Mutating a helical minibinder against a bacterial DUF2283 protein

The surface covered by this minibinder was a set of beta strands and their adjoining loops on a bacterial DUF2283 domain-containing protein, with hydrophobic side chains lying among charged and polar ones. Structures and outcomes alike came from a computer model's assessment of the interface, not from measurement.

Target sequence: MEFDKRWIVRDRYGNDIYLTYDEVSDTLTISFASGVPATGIELTDHILLRISKTERKAISIVLFEYSVLAQKTEIGIRSFPIAAGLSRLAREMQEIVFEILLQKPVCDFLHLSAYTLSLVETIPIISLQHIRVAMSEV

Starting binder, 69 residues: NVMDKNEAKALFRYYLRMIAKLDGSEEALRTLFRRLRGATSWLEAYEVAQRVFYEQVEELEREAEAERQ

This is the structural model for those sequences.
């Protein structure tokens, strides 16, 4: 009760995933591990992925302005290009980030796909998943 | 010299993002959210976030110094 809204979601493998929503900052944090040093990767201005380079694992996802991101629009679920965020990373780090995005637990919350701009150009995009169940009480 | 609401919100969001990017963000964000419960304006929220950020930086500097020894 010390902070805004908190709850635990148990994934289908029995792992506890901790969610914390702070109403003042409109920030949702999805935590997969605690007490582990992590590097923050800004996928977008609103979506931060925190990872352990040593363990090659996701530590947490931080979603800024969550109420805006989670709003359903008349055209459906929002998706967000991440090419700009990834381009700031060295190639080795980009590979680690893609590996993590394609694996559990991250893929249960962020769906990675590709958007075709032209015959020769595609860009990586992500969309929010599964968070709707966790936020049914909002 | 009084900061307007929109400027305070922008500075708050800036420090929030800085806190979230650095090592120790898990504990720093927890501290931030706890202290934000007492904030009554965006100016206060910004000041809280700025203070939490500098506390986080100081902790990281202490950890780096200890590692060298």
């Amino acid at each position: 009760m010390e902070f805004d809204k908190r709850w635990i979601v148990r994934d289908r493998y029995g792992n506890d995933i901790y969610l914390t929503y702070d109403e003042v900052s409109d920030t949702l944090t999805i935590s997969f591990a605690s007490g582990v040093p992590a590097t923050g990767i800004e996928l977008t201005d609103h979506i931060l992925l925190r990872i352990s380079k040593t363990e090659r694992k996701a530590i947490s996802i931080v979603l800024f302005e969550y109420s805006v991101l989670a709003q359903k629009t008349e055209i459906g679920i929002r998706s967000f290009p991440i090419a700009a965020g990834l381009s700031r990373l060295a190639r080795e780090m980009q590979e680690i980030v893609f590996e993590i995005l394609l694996q559990k637990p991250v893929c249960d919350f962020l769906h990675l796909s590709a958007y075709t701009l032209s015959l020769v150009e595609t860009i990586p995009i992500i969309s929010l998943q599964h968070i709707r169940v966790a936020m049914s009480e909002v | 010299n009084v900061m307007d609401k929109n400027e305070a919100k922008a500075l708050f969001r800036y420090y929030l993002r800085m806190i979230a990017k650095l090592d120790g963000s898990e504990e720093a964000l927890r501290t931030l959210f706890r202290r934000l419960r007492g904030a009554t304006s965006w100016l206060e929220a910004y000041e809280v976030a700025q203070r939490v950020f500098y506390e986080q930086v100081e902790e990281l500097e202490r950890e780096a110094e200890a590692e060298r020894q």

The binder faced the target with its first two helices and the loop between them. Each mutant was made from the baseline, the best design up to that point, and compared with it. Target residues are always identified as such below; all others are the binder's.

F12M+A20I was computed to be strongly unfavorable. In the first helix, Phe12 had rested on target Ser25, and Ala20 on target Phe64. Isoleucine may have been too bulky for that spot, but the mutant had no reliable pose to inspect.

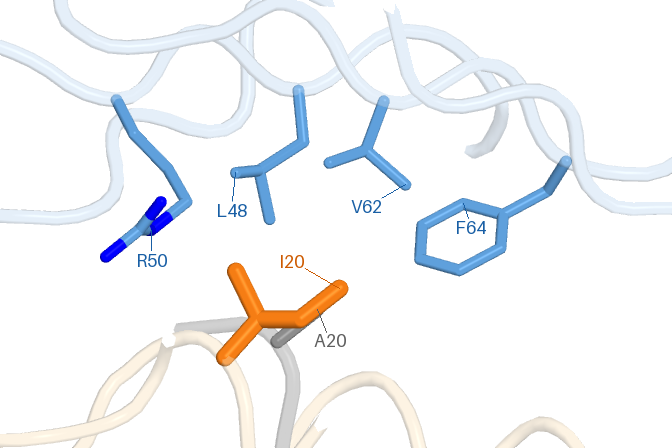
A20I beside target Leu48, Arg50, Val62 and Phe64, with the old side chain gray, the new one orange and target residues blue. Each close-up shows one of several predicted models, with close polar atoms joined by dashes; a bond that most other predictions lack is treated as absent in the text.

With F12L+E26R+L36V+R37L, predicted binding was much weaker. Along the second helix, Glu26 had hydrogen-bonded to the backbone of target Gly35, Leu36 had met target Val24, and Arg37 had lain against target Phe3. The charge reversal or the smaller side chains could explain why no clear binding mode emerged.

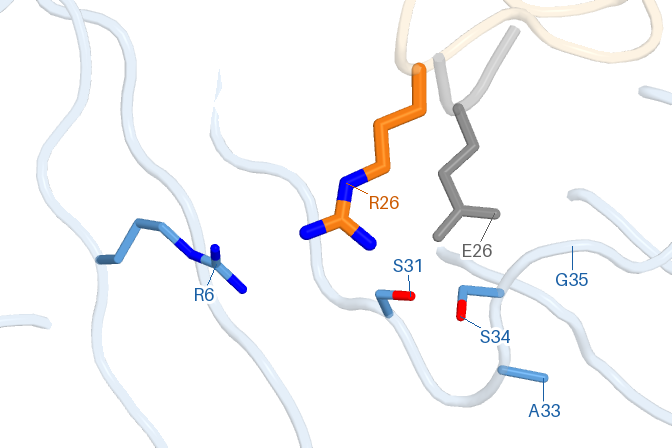
E26R near target Ser31, Ser34 and Gly35.

L16K+D23E+R34H+R37E was expected to reduce affinity sharply. Leu16 had covered target Phe64, where a lysine charge would probably be costly to bury. Asp23 and Arg34 had made little contact, and the new side chains could not be placed with confidence.

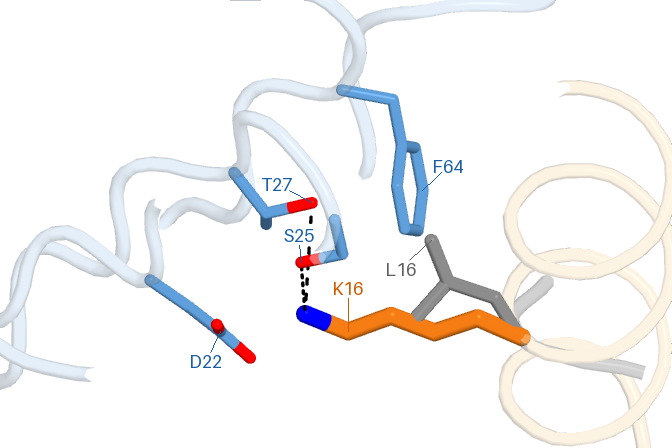
L16K with target Asp22, Ser25, Thr27 and Phe64.

F12Y+R13Q+R17L+D23Y gave far weaker predicted binding. Arg13 had formed a salt bridge with target Glu65, while Arg17 had leaned on target Phe64 and hydrogen-bonded to the backbone of target Asp45. Removing positive charge beside these acidic loops plausibly hurt, though the new geometry was uncertain.

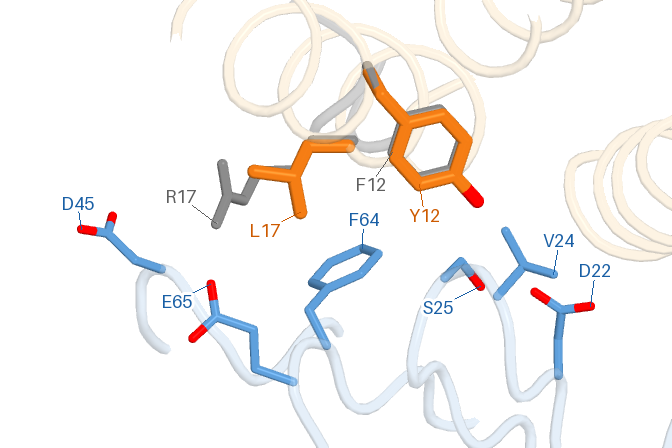
R17L and F12Y overlaid on the baseline pose, near target Ser25, Asp45, Phe64 and Glu65.

K21E+S25A+E26D was computed to be very unfavorable. Lys21 had paired with target Glu42, so Glu21 brought like charges together. Ala25 gave up the serine's hydrogen bond to target Arg50, while Asp26 gained a salt bridge to that arginine. Repulsion at position 21 seemed the likeliest cause.

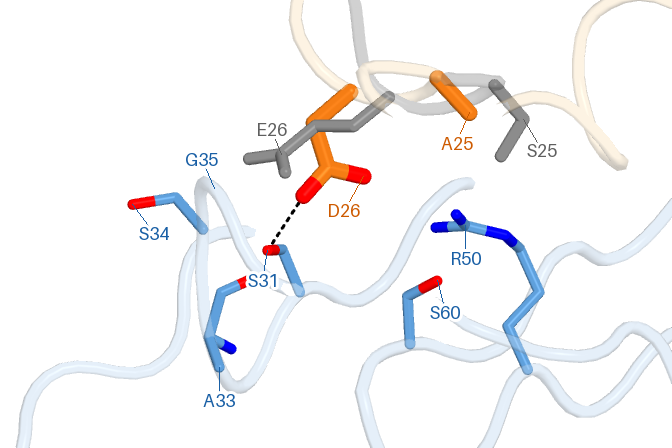
E26D and S25A among target Ser34, Gly35, Arg50 and Ser60.

R13H+A20V+E26P+F33Y was expected to reduce affinity greatly. It removed the Arg13 salt bridge and the Glu26 hydrogen bond, enlarged Ala20, and added a hydroxyl to Phe33, which had sat against target Asp22 and Thr27. Without a dependable complex, no one mutation stood out.

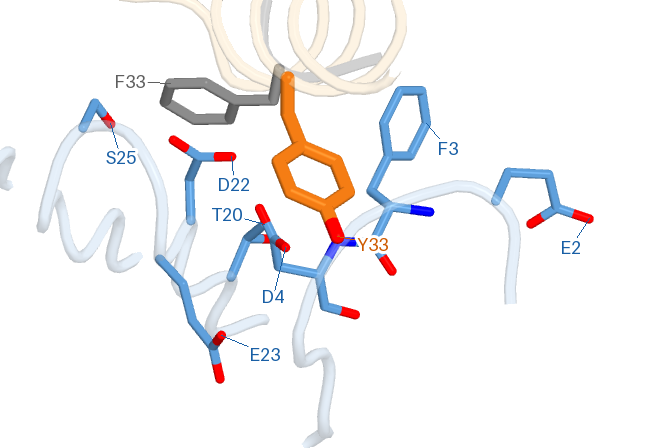
F33Y overlaid on the baseline pose, near target Phe3, Thr20 and Asp22.

For R13T+F33L+R34K+L36Q, modelled binding was much weaker. The binder lost the charge facing target Glu65, the ring over target Thr27 and the nonpolar partner of target Val24. Any of these losses might have accounted for its ill-defined placement.

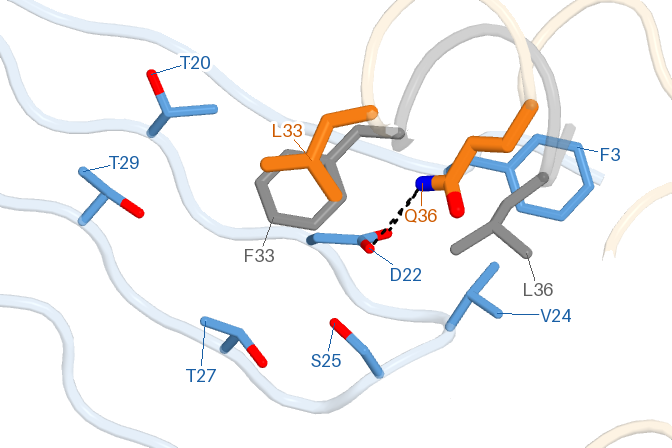
F33L and L36Q beside target Asp22, Val24 and Thr27.

E26F+L36K was computed to be highly unfavorable. Phe26 lay against target Arg50 instead of bonding to target Gly35, and Lys36 traded contact with target Val24 for salt bridges to target Asp4 and Asp22. The new ion pairs apparently did not repay the losses, perhaps because charged groups must shed water to pair.

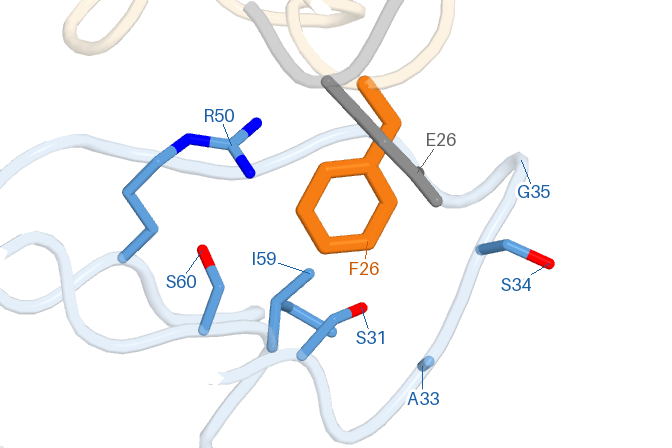
E26F with target Gly35, Arg50 and Ser60.

F12N+R17Y left predicted binding far weaker. Asparagine removed the aromatic surface next to target Ser25, and tyrosine probably could not reproduce the arginine's bond to the backbone of target Asp45. No convincing pose remained.

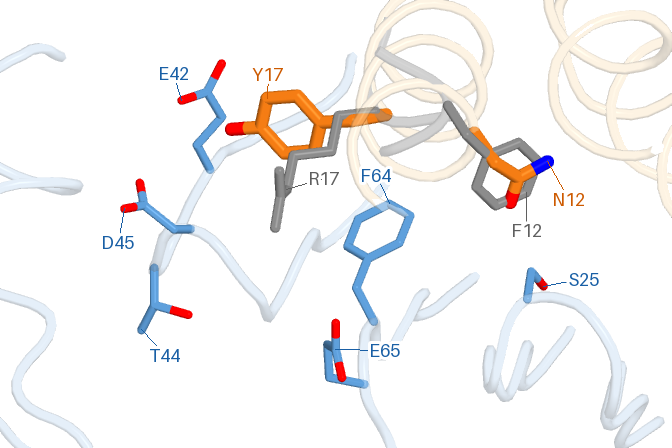
R17Y and F12N near target Ser25, Asp45 and Phe64.

R17Y+F33H was expected to reduce affinity by a wide margin. Besides replacing Arg17, it offered target Asp22 and Thr27 a smaller, more polar ring. Disturbing both helices at once may have been why the docking became uncertain.

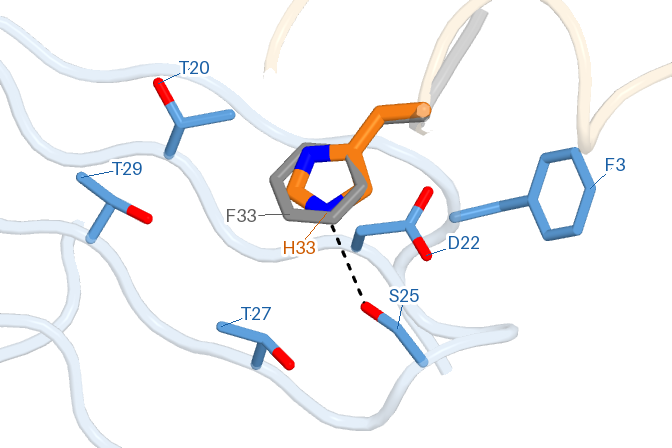
F33H beside target Thr20, Asp22 and Thr27.

R17G+K21Y+L22V+L36I was strongly unfavorable in the calculation. The side chains that had reached target Asp45, Phe64 and Glu42 from positions 17 and 21 were gone, and glycine tends to destabilize helices. Any replacement contacts were unresolved.

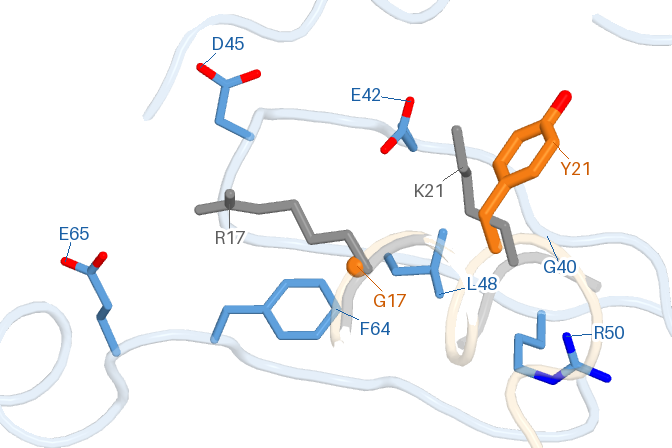
K21Y and R17G overlaid on the baseline pose, near target Glu42, Asp45, Leu48 and Phe64.

With R17F+F33L+R37I, computed binding was much weaker. Phe17 had no side-chain donor for the backbone of target Asp45, and Leu33 lacked the flat ring that had covered target Thr27. The pose was unreliable, but hydrophobic character alone seemed insufficient.

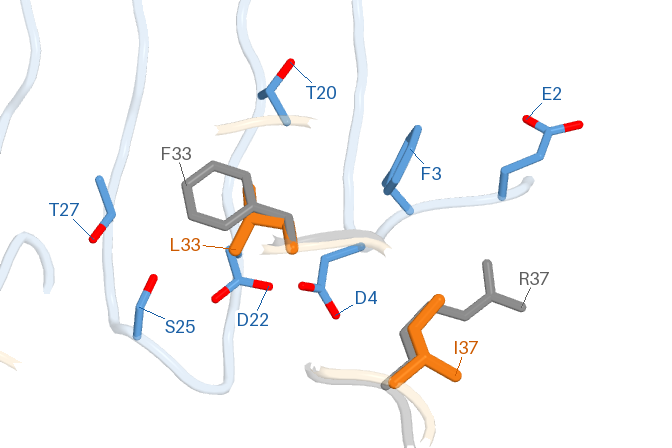
F33L and R37I overlaid on the baseline pose, near target Phe3, Asp22 and Thr27.

S25A+V48I+Q50K was expected to enhance affinity and became the baseline. Ala25 nestled against target Arg50 where serine had hydrogen-bonded to it. Glu26 left target Gly35 for a salt bridge with target Arg50 and a hydrogen bond to target Ser60, suggesting that the arginine had become more available. Ile48 and Lys50, in the third helix, made no consistent target contact, although they could have helped indirectly.

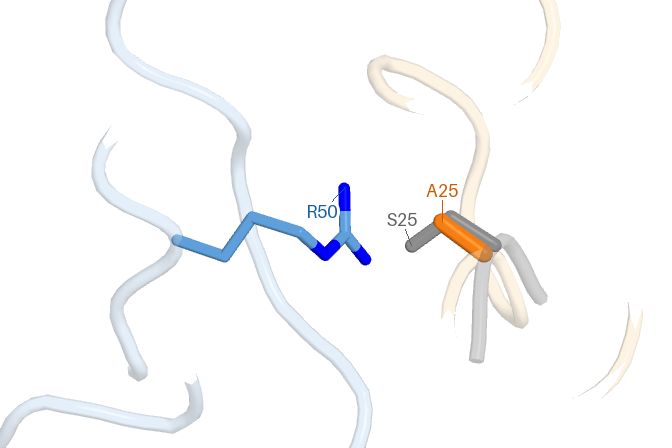
S25A next to target Arg50.

A25Y+E26D+L36M was computed to be very unfavorable. Ala25 and Glu26 had both fitted against target Arg50, and tyrosine may have overcrowded that site. With no trustworthy pose, this could not be separated from the shorter acid or from the change opposite target Val24.

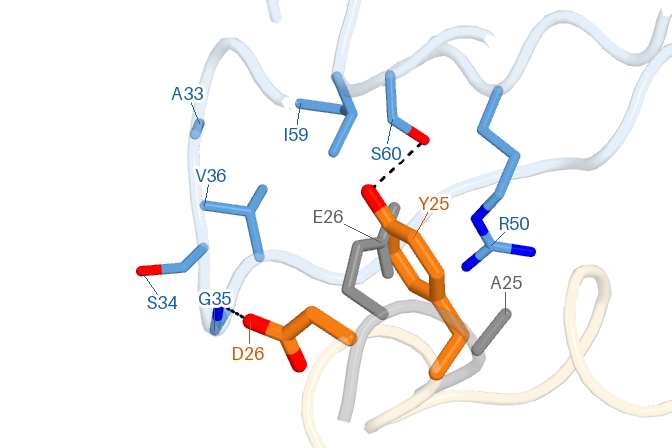
E26D and A25Y near target Gly35, Arg50 and Ser60.

For R13Y+L16I+L22A+D23N, predicted binding was weaker. Tyr13 lay against target Phe64 and Glu65 and bonded to the backbone of target Ser25, while Ile16 stayed on target Phe64. However, the salt bridges from Arg13 and Arg17 to target Glu65 disappeared, as did the hydrogen bonds from Arg17 to target Asp45 and from the backbone of residue 22 to target Arg50. Those polar losses presumably outweighed the gains.

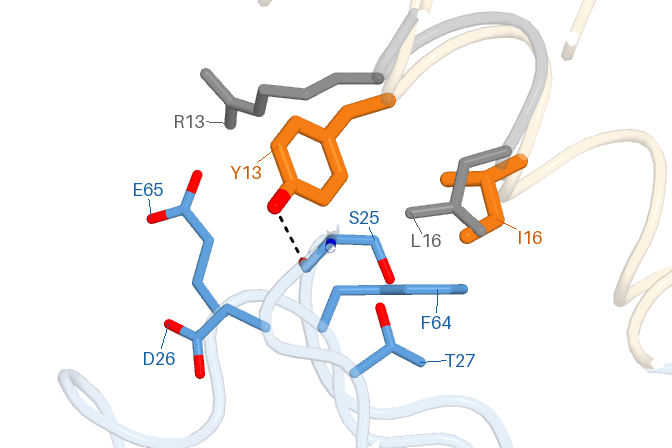
R13Y and L16I with target Ser25, Phe64 and Glu65.

L16G+E26Y was expected to reduce affinity severely. Glycine left no side chain at position 16 to cover target Phe64, and tyrosine had no charge to offer target Arg50. Either could have contributed to the loss of a well-defined complex.

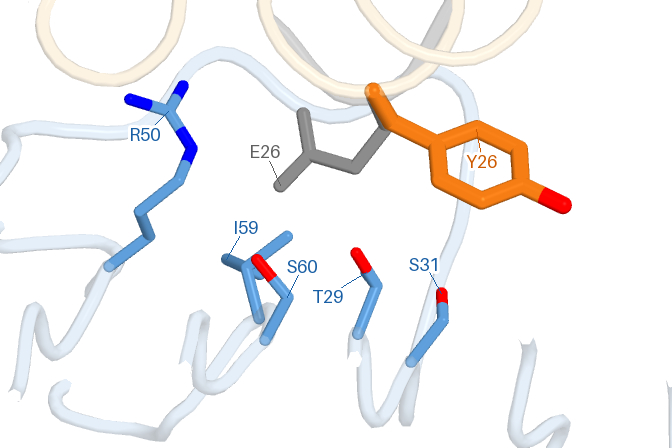
E26Y overlaid on the baseline pose, near target Ser31, Arg50 and Ser60.

D23E+G24N was computed to be favorable, and both mutations were kept. Asp23 had only grazed the target, whereas the backbone of Glu23 hydrogen-bonded to target Arg50 and to the backbone of target Ala38. Asn24, like the glycine, merely brushed target Arg50. Elsewhere, Arg13 settled against target Glu65 and Glu26 regained its bond to target Gly35. Because the loop's new bonds used its main chain, the benefit probably came from loop shape.

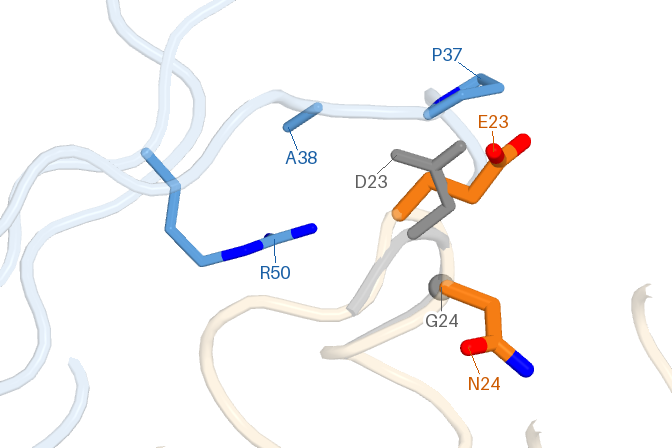
D23E and G24N beside target Pro37, Ala38 and Arg50.

E26H+L29F+R34Y made predicted binding far weaker. His26 lost the hydrogen bond to target Gly35, Phe29 pressed on target Val62, and Tyr34 only skimmed target Met1 and Phe3. Leu16 gained contact with target Ser25, and Ala20 replaced Lys21 against target Leu48. The added packing seemingly could not make up for losing the acid at position 26.

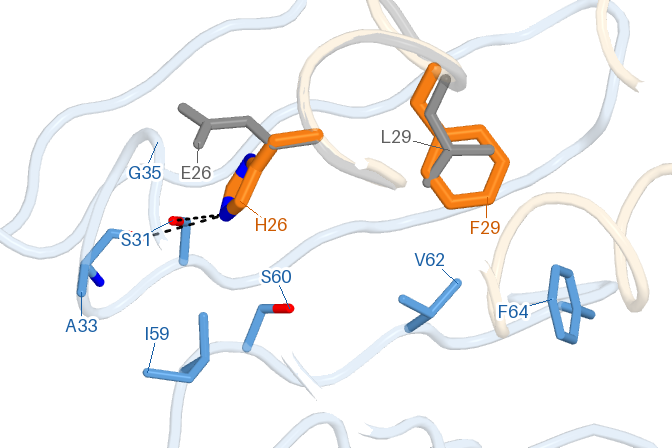
E26H and L29F near target Gly35, Ser60 and Val62.

V2N+M18Q+K21L+E26D gave stronger predicted binding and was carried forward. Leu21 lay against target Gly40 and Glu42, suggesting that the lysine's salt bridge had been dispensable. Asp26 exchanged the contacts with target Ser34 and Gly35 for a salt bridge to target Arg50 and a hydrogen bond to target Ser60, and Leu29 closed onto target Val62. Arg13 stopped resting on target Glu65, and the backbones of Ala20 and Leu22 lost their bonds to target Arg50. Positions 2 and 18 remained outside the interface. E26D had earlier appeared in unfavorable mutants alongside K21E or A25Y, so the accompanying mutations evidently mattered.

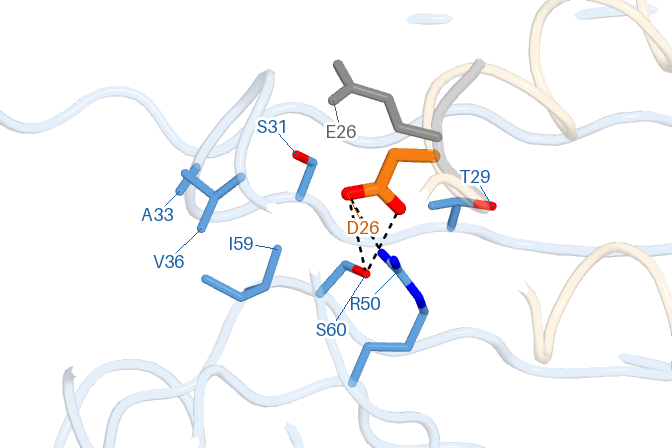
E26D with target Ser31, Arg50 and Ser60.

That last mutant was the best design overall, with far stronger predicted binding than the start and a confidently modelled interface. It carried V2N+M18Q+K21L+D23E+G24N+S25A+E26D+V48I+Q50K.

Final binder: NNMDKNEAKALFRYYLRQIALLENADEALRTLFRRLRGATSWLEAYEIAKRVFYEQVEELEREAEAERQ

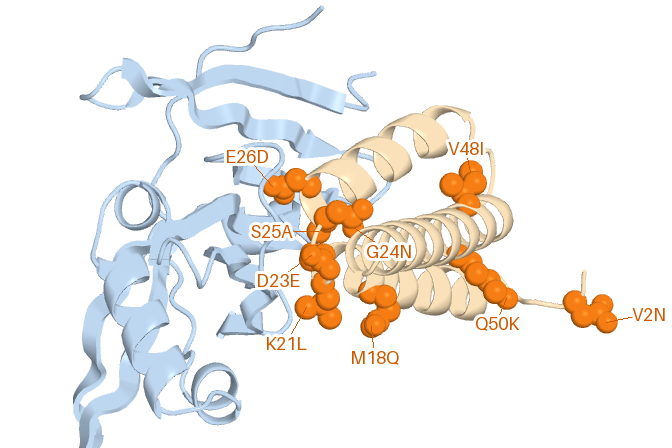
The final complex, with the target pale blue, the binder pale orange and side chains that differ from the start as orange spheres.

No mutation was tried alone, so the preferences at each position are inferences. On the first helix, the predictions favored Phe12 against target Ser25 and a nonpolar Leu16 and small Ala20 over target Phe64, with Arg17 reaching across that ring to the backbone of target Asp45. On the second, they favored Leu29 on target Val62, an aromatic Phe33 on target Asp22 and Thr27, and Leu36 on target Val24.

Each predicted gain involved the region around target Arg50. The favored arrangement was a loop whose backbone at position 23 bonded to target Ala38 and Arg50, a small residue at 25, an acid at 26 and a leucine at 21. The predictions disfavored mutants with an acid facing target Glu42, extra bulk at 20 or 25, no acid at 26, or replacements for Phe12, Leu16, Arg17, Phe33 or Leu36. Mutants lacking Arg13 or Arg37 also fared poorly, although neither was a main contact in the final model.